A helical minibinder against a Panacea domain protein

The target was the antitoxin SocA-like Panacea domain-containing protein of Helicobacter didelphidarum, and the sequence used may represent a single domain of it.

Target sequence: MLKKVEKILKERKTMRAYEVARYFLFLAEENDELITKLKMQKLLYYAQAYSMYYLKTPLFDDKIHAWKLGPVVTNVYHTLEHDSNNILLYSVLKDFDTDMFSEEQKAIIRMCWKDYGKYTSSYLVSLTHNEESYKKHYKENCNNVIPLHDITKSLEKRDVKYIENVERQLNYANN

The site considered here combined helix and loop. One part ran from Lys118 to Ser126, where a loop led into a helix bearing serines and a tyrosine. Another, from Asn31 to Lys39, mixed charged side chains with leucines, and the loop residues Leu69, Asn86 and Ile87 completed the surface.

The binder, a minibinder of 73 residues, began as this sequence: SDQEEADQQGIAFLRFIAKQDPSELSKTLILEDSEQLLKRKPSEEKKKQVEGVLALAQFPKEVRILLARVAAS

Modelled complex:
């Protein structure tokens, strides 16, 4: 009985976004890669989008806001702003344990890393600038929340049209 | 490979923003991405591409030399 209850509670657990960020940093260390603060914010956006789309539940309970350089998990931004380095230090992983995540949460984070972890920070900014969820809520000098419902819808709609637009812009830049 | 394609997409986007009149914010993005691209998997082609981006964005020669050293190490 206790193990069943523990399993049910673990499967319903939402995370703090900072712990999801530490998981991404753990994946970066596994691959001998660096992550900037800016890139981390985009990965957190897509991880939440993937969790809402595939699991029908948020990965973390922290809010996402629309800022000039794309979506930002403001709680993570404020936690990290005291470190002057733009590249996140692996010392952030001290005492980090991936076993705090369910297998479904791990799969979401690893899938997001596979799909978006390959991109540069500025390219991820460009991708998130073209998300309908961001465009709907971004206003200069505002701090608007991006609702989870819009994040889910934005992911559902972006497949073909967004890719075509990005490819068109990249072809222009290479010429 | 997927990673090589993503790196080329990243470099192309950096060239696009460098051809604009880049703000200080855009220059910061160019520096951060250039460092990551050169550290991930350096090559002579990638070094030349990144150097071209930095020149388009009008970075000082000292900055361009510093980033080339990062790629050589």
């Amino acid at each position: 009985m206790l193990k069943k209850v523990e399993k049910i509670l673990k499967e319903r657990k939402t995370m703090r976004a900072y712990e999801v960020a530490r998981y991404f940093l753990f994946l970066a260390e596994e691959n001998d890669e660096l992550i900037t603060k800016l890139k981390m914010q985009k990965l957190l956006y897509y991880a939440q989008a993937y969790s809402m789309y595939y699991l029908k539940t948020p990965l973390f309970d922290d809010k996402i806001h629309a800022w000039k350089l794309g979506p930002v998990v403001t709680n993570v931004y404020h936690t990290l702003e005291h470190d002057s380095n733009n590249i996140l230090l692996y010392s952030v992983l001290k005492d980090f344990d991936t076993d705090m995540f369910s297998e479904e949460q791990k799969a979401i984070i690893r899938m997001c890393w596979k799909d978006y972890g390959k991109y540069t920070s500025s390219y991820l900014v460009s991708l998130t600038h073209n998300e309908e969820s961001y465009k709907k809520h971004y206003k200069e000098n505002c701090n608007n929340v991006i609702p989870l419902h819009d994040i889910t819808k934005s992911l559902e709609k972006r497949d073909v049209k967004y890719i075509e637009n990005v490819e068109r812009q990249l072809n222009y830049a290479n010429n | 490979s997927d990673q090589e394609e993503a790196d080329q997409q990243g470099i192309a986007f950096l060239r696009f923003i460098a051809k604009q009149d880049p703000s200080e914010l855009s220059k910061t993005l160019i520096l951060e991405d250039s460092e990551q691209l050169l550290k991930r998997k350096p090559s002579e082609e990638k070094k030349k591409q990144v150097e071209g981006v930095l020149a388009l964005a009008q970075f000082p020669k000292e900055v361009r030399i510093l980033l080339a050293r990062v790629a050589a190490s």

Nothing here was measured: the structures were computed, and every effect on binding is at best a reasonable estimate drawn from them. Each candidate carried one mutation in the binder and was compared with the parent, the best design up to that point. The first parent was the starting design, which could not be placed on the target with confidence.

With Q36D, in the binder's second helix, predicted binding suffered. The mutation exchanged a neutral amide for a shorter, negatively charged side chain. Neither Gln36 nor Asp36 belonged to a reliably placed binder, so no contact could account for the difference. The starting design remained the parent.

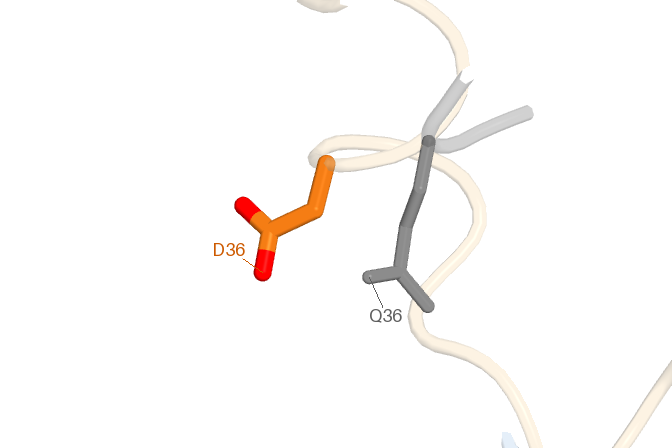
Q36D, with the old binder laid onto the new pose and no target residue near enough to draw; in the close-ups the old side chain is gray, the new one orange and target residues blue. The close-ups each come from a single predicted structure, whose polar contacts are dashed; the description keeps to bonds found in a majority of the models.

The Q9H variant, altered in the first helix, lost predicted affinity. Histidine can form hydrogen bonds, as glutamine can, but presents them from a rigid ring instead of a flexible arm. The binder's position was uncertain both before and after the mutation, which left the loss unexplained, and Gln9 was kept.

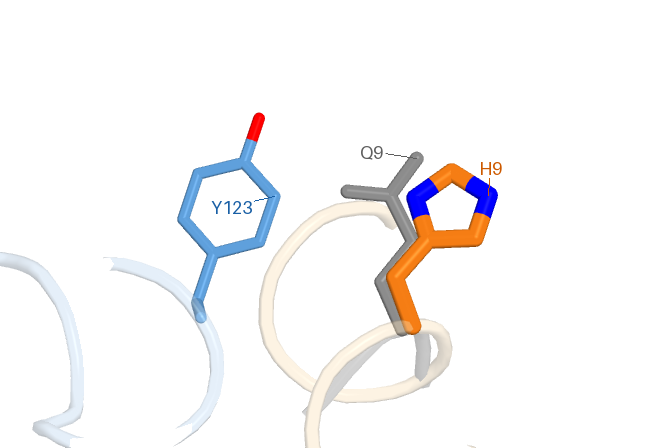
Q9H beside the target's Tyr123, with the old binder laid onto the new pose.

Carrying G10N, also in the first helix, the modelled complex appeared more stable than that of the parent. The binder now had a definite position. Its new Asn10 formed hydrogen bonds to the backbone of the target's Lys118 and Thr120 and to the side chain of Thr120, while resting against Tyr119 and Thr120. Loops often leave backbone groups free for a partner, and an amide can both donate and accept hydrogen bonds. Asparagine probably supplied an anchor that glycine, with no side chain, could not. This candidate became the parent.

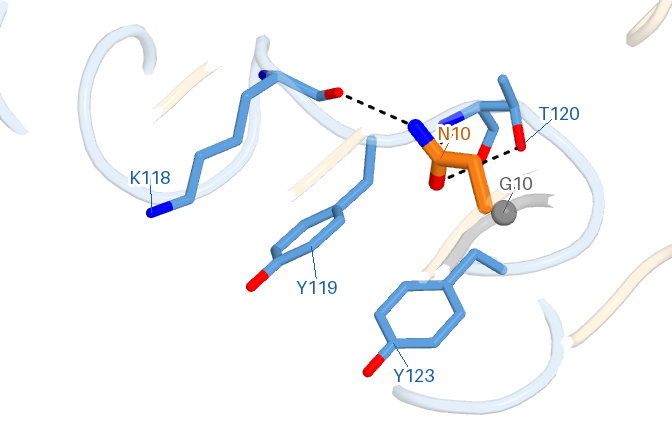
G10N with the target's Lys118, Tyr119, Thr120 and Tyr123.

E35K, a charge reversal in the second helix, weakened predicted binding. The binder's Glu35 had lain against the target's Leu34, whereas Lys35 touched Asn85 and formed a hydrogen bond with it. Elsewhere, the binder's Glu32 and Gln36 gained contact with the target's Thr36 and Thr120, respectively, but Glu32 lost its hydrogen bond to the target's Asn86. The new contacts apparently did not repay the loss of the old ones, and Glu35 stayed.

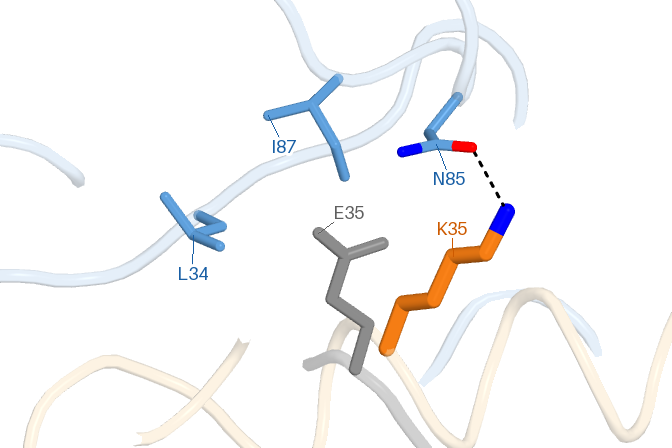
E35K with the target's Leu34, Asn85 and Ile87.

K39V, a helical turn further along, appeared in the prediction to impair binding severely. The binder's Lys39 had also leaned on the target's Leu34, and with valine in its place the complex had no dependable arrangement. Lysine offers a long hydrocarbon stem and a positive tip, a useful pairing beside a leucine whose neighbours, Asp32 and Glu33, are acidic. Valine lacks both the reach and the charge, and either deficit may have mattered. The mutation was dropped.

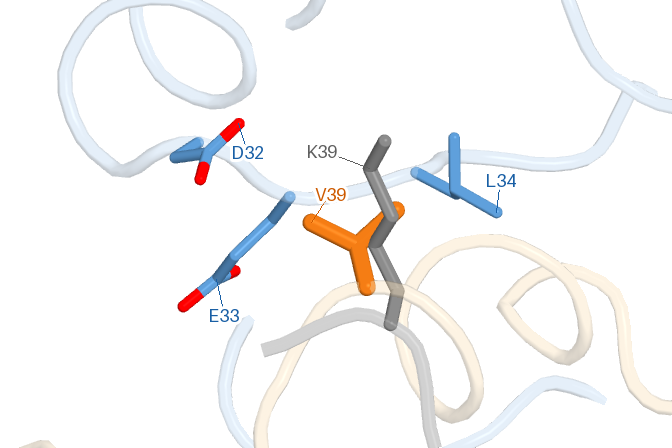
K39V near the target's Asp32, Glu33 and Leu34, with the variant laid onto the parent's pose.

With D33L, in the second helix, predicted binding suffered badly. The binder's Asp33 had nestled against the target's Thr120 and Ser122, forming hydrogen bonds to their side chains and to the backbone of Ser121 and Ser122. Where a loop turns into a helix, exposed backbone NH groups and nearby hydroxyls make a natural seat for a carboxylate. Leucine is similar in shape but can accept no hydrogen bond through its side chain, which probably explains why the variant could no longer be placed reliably. Asp33 was retained.

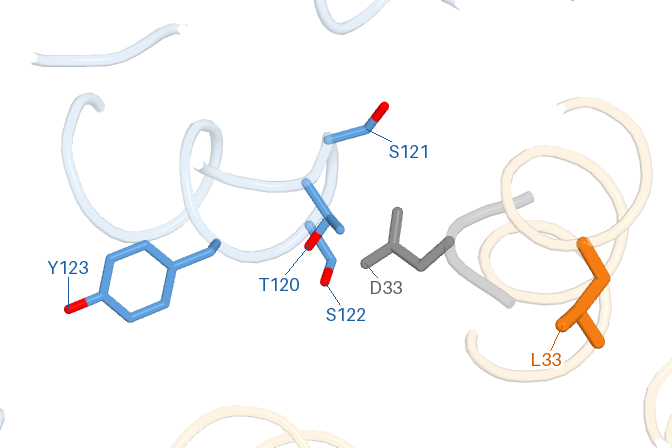
D33L near the target's Thr120, Ser121, Ser122 and Tyr123, with the variant laid onto the parent's pose.

The N10A variant lost a great deal of predicted affinity. Alanine removed the amide that had bonded to the target's Lys118 and Thr120, and the binder's position became uncertain again, as it had been with glycine. Alanine favors a helix more than either glycine or asparagine does, so the earlier gain seemed to come from the asparagine's contacts and not merely from replacing a flexible residue. The parent kept Asn10.

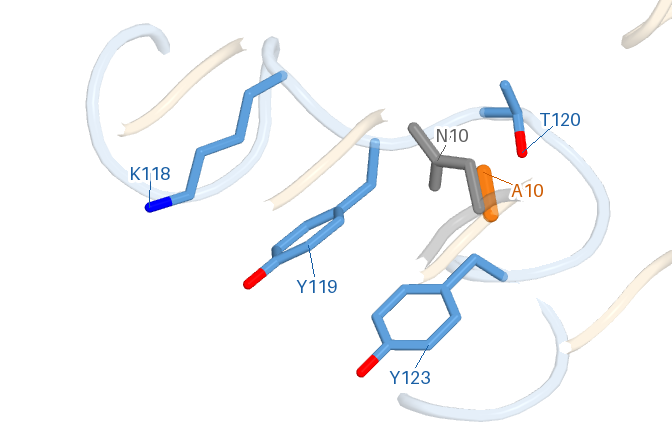
N10A near the target's Lys118, Tyr119, Thr120 and Tyr123, with the variant laid onto the parent's pose.

Carrying D33Y, the modelled complex appeared far less stable than that of the parent. The hydrogen bonds from the binder's Asp33 to the target's Thr120, Ser121 and Ser122 gave way to an ill-defined arrangement. Tyrosine has a hydroxyl, but it is uncharged and sits at the far end of a bulky ring. Taken with the leucine result, this suggested that the position needed a compact hydrogen bond acceptor close to the binder's backbone. Aspartate again stayed.

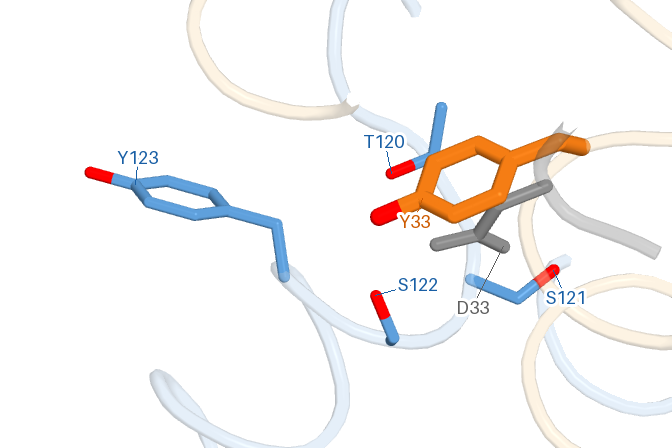
D33Y near the target's Thr120, Ser121, Ser122 and Tyr123, with the variant laid onto the parent's pose.

A6N, in the first helix, greatly weakened predicted binding. The binder's Ala6 had fitted against the target's Lys118 and Tyr119, but the asparagine variant found no trustworthy position. A methyl group allows two surfaces to approach closely, and a larger, polar side chain may have held them apart or found no partner for its amide. The residue that had helped at position 10 thus did not suit a position one turn away, and it was not adopted.

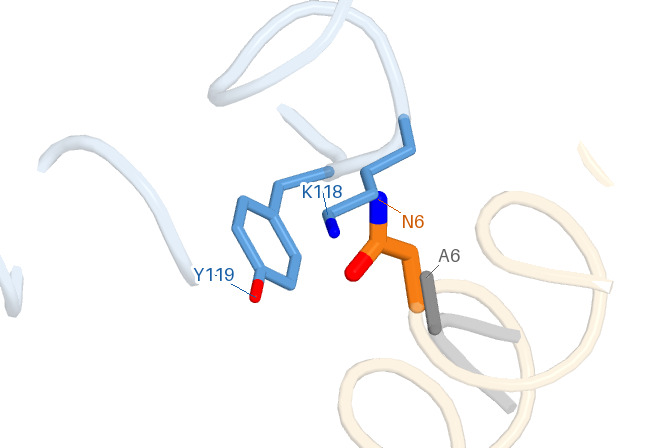
A6N near the target's Lys118 and Tyr119, with the variant laid onto the parent's pose.

R40H, in the loop after the second helix, appeared in the prediction to impair binding sharply. The binder's Arg40 had formed a salt bridge with the target's Glu33, whereas with histidine the placement of the whole binder was in doubt. Histidine is shorter and mostly uncharged at neutral pH, so it was unlikely to sustain that ion pair. Arg40 was kept.

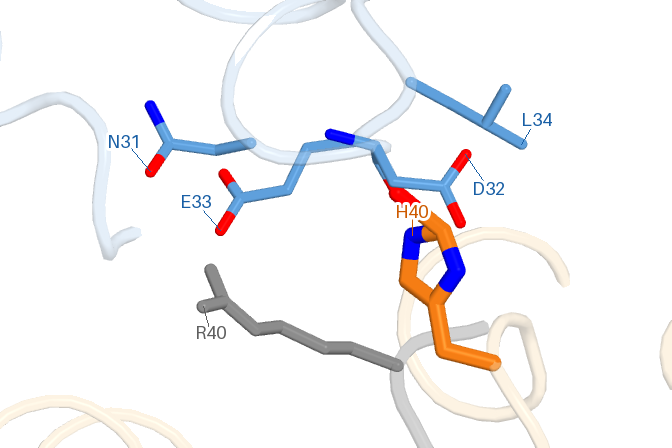
R40H with the target's Asn31, Asp32, Glu33 and Leu34.

With A12L, in the first helix, predicted binding suffered. The binder's Ala12 had only grazed the target's Leu170. A larger hydrophobic side chain can sometimes build on such a contact, but this variant could not be positioned with confidence. The slender original contact did not explain the loss, and the parent was unchanged.

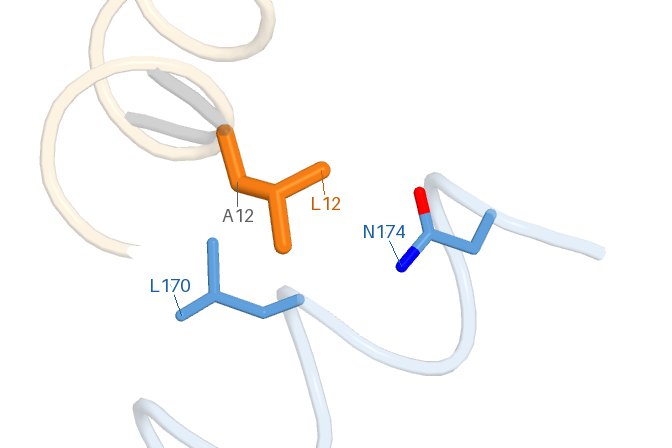
A12L with the target's Leu170 and Asn174.

The L14F variant lost much of its predicted affinity. Leu14, in the binder's first helix, had made only marginal contact with the target's Ser122, yet phenylalanine left the complex without a reliable arrangement. The rigid ring may have crowded the interface or disturbed the binder's own helices, although the contacts established neither. Leucine was retained.

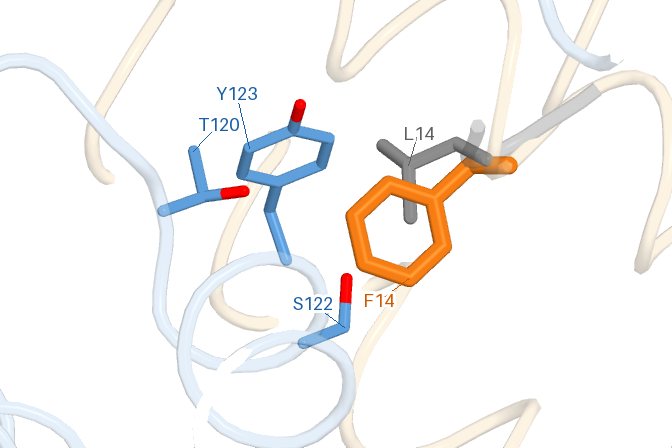
L14F near the target's Thr120, Ser122 and Tyr123, with the variant laid onto the parent's pose.

Carrying F13Q, at the adjacent position, the modelled complex appeared far more stable than that of the parent. The binder's Phe13 had lain across the target's Ser122, Tyr123 and Ser126, and Gln13 kept contact with Ser122 and Tyr123 alone. In the second helix, Asp33 came to rest against the target's Ser121, while Gln36 lost a hydrogen bond to that serine. A slimmer, polar side chain plausibly suited this hydroxyl-rich surface and let the binder settle more comfortably, though the contacts alone did not explain so large a gain. F13Q joined G10N in the new parent.

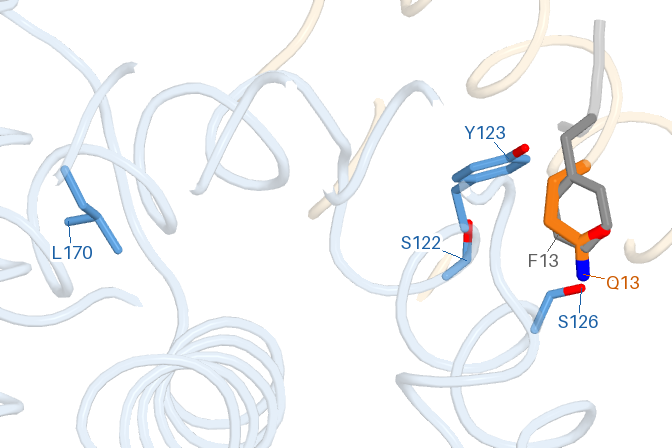
F13Q with the target's Ser122, Tyr123, Ser126 and Leu170.

E32F, in the second helix, markedly weakened predicted binding. The binder's Glu32 had touched the target's Asn86 and formed a hydrogen bond with it, while Phe32 made no consistent contact. The binder also shifted: its Glu35 left the target's Leu34, and its Lys39 lost both contact and a salt bridge with the target's Asp32. The glutamate therefore seemed to help hold this stretch of helix in register, a task a nonpolar ring could not take over. The mutation was discarded.

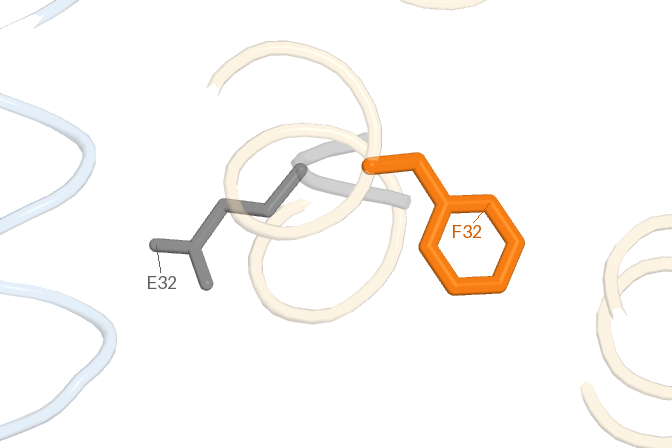
E32F, with the old binder laid onto the new pose and no target residue near enough to draw.

L29I, earlier in the same helix, appeared in the prediction to improve binding. The binder's Leu29 had just brushed the target's Leu38, whereas Ile29 sat firmly against both Leu38 and Ser122. The two residues have the same size, but isoleucine branches nearer the backbone, which probably filled this space better. The gain came even though the binder's Asp33 lost its hydrogen bond to the target's Thr120. The mutation was carried forward.

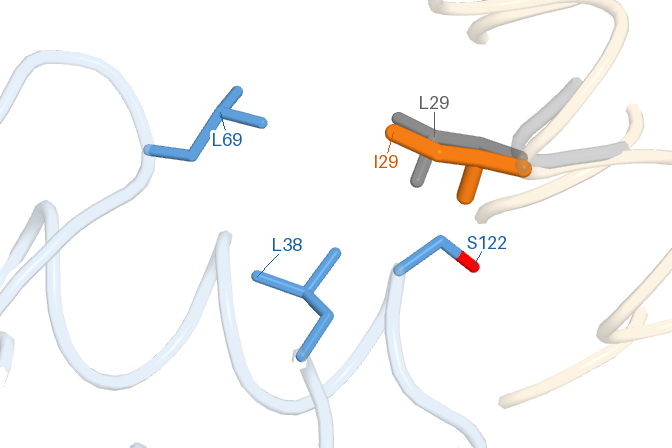
L29I with the target's Leu38, Leu69 and Ser122.

The best design overall combined G10N, F13Q and L29I. It was predicted to bind far better than the starting design, and its interface was modelled with confidence.

Final sequence: SDQEEADQQNIAQLRFIAKQDPSELSKTIILEDSEQLLKRKPSEEKKKQVEGVLALAQFPKEVRILLARVAAS

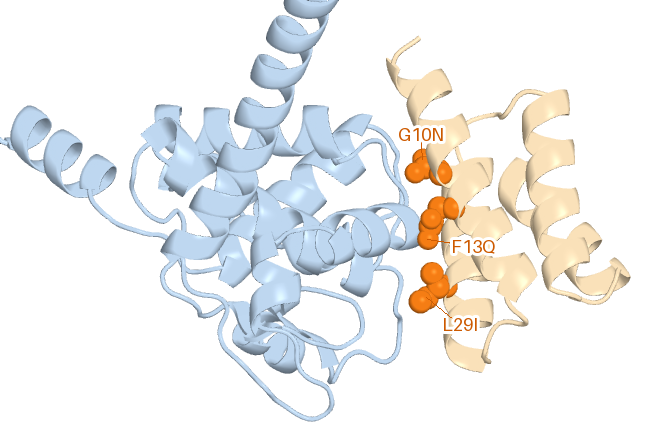
The whole final complex, with the target pale blue, the binder pale orange and the side chains that differ from the start shown as orange spheres.

The predictions favored a binder that gripped the target's Lys118 to Tyr123 segment with short polar side chains from both helices: an amide at position 10 for the loop backbone and Thr120, and a carboxylate at position 33 for Ser121 and Ser122. Around these they favored a small residue at position 6, glutamine over phenylalanine at 13, and isoleucine at 29 against the target's Leu38. Towards the other side of the site they favored glutamate at 32 for the target's Asn86, glutamate at 35 beside its Leu34, and long positive side chains at 39 and 40 for its Asp32 and Glu33.

In the final model, the binder's Gln9 also formed a hydrogen bond with the target's Tyr123, Asp2 and Gln3 engaged Lys118, and Leu25 and Leu37 lay against Leu69 and Thr120, respectively, although the value of these contacts was not isolated. The predictions argued against replacing the polar anchors with hydrophobic or aromatic residues, adding bulk at positions 6, 12 or 14, reversing the charge at 35, and giving up the long basic side chains that faced the target's acidic loop.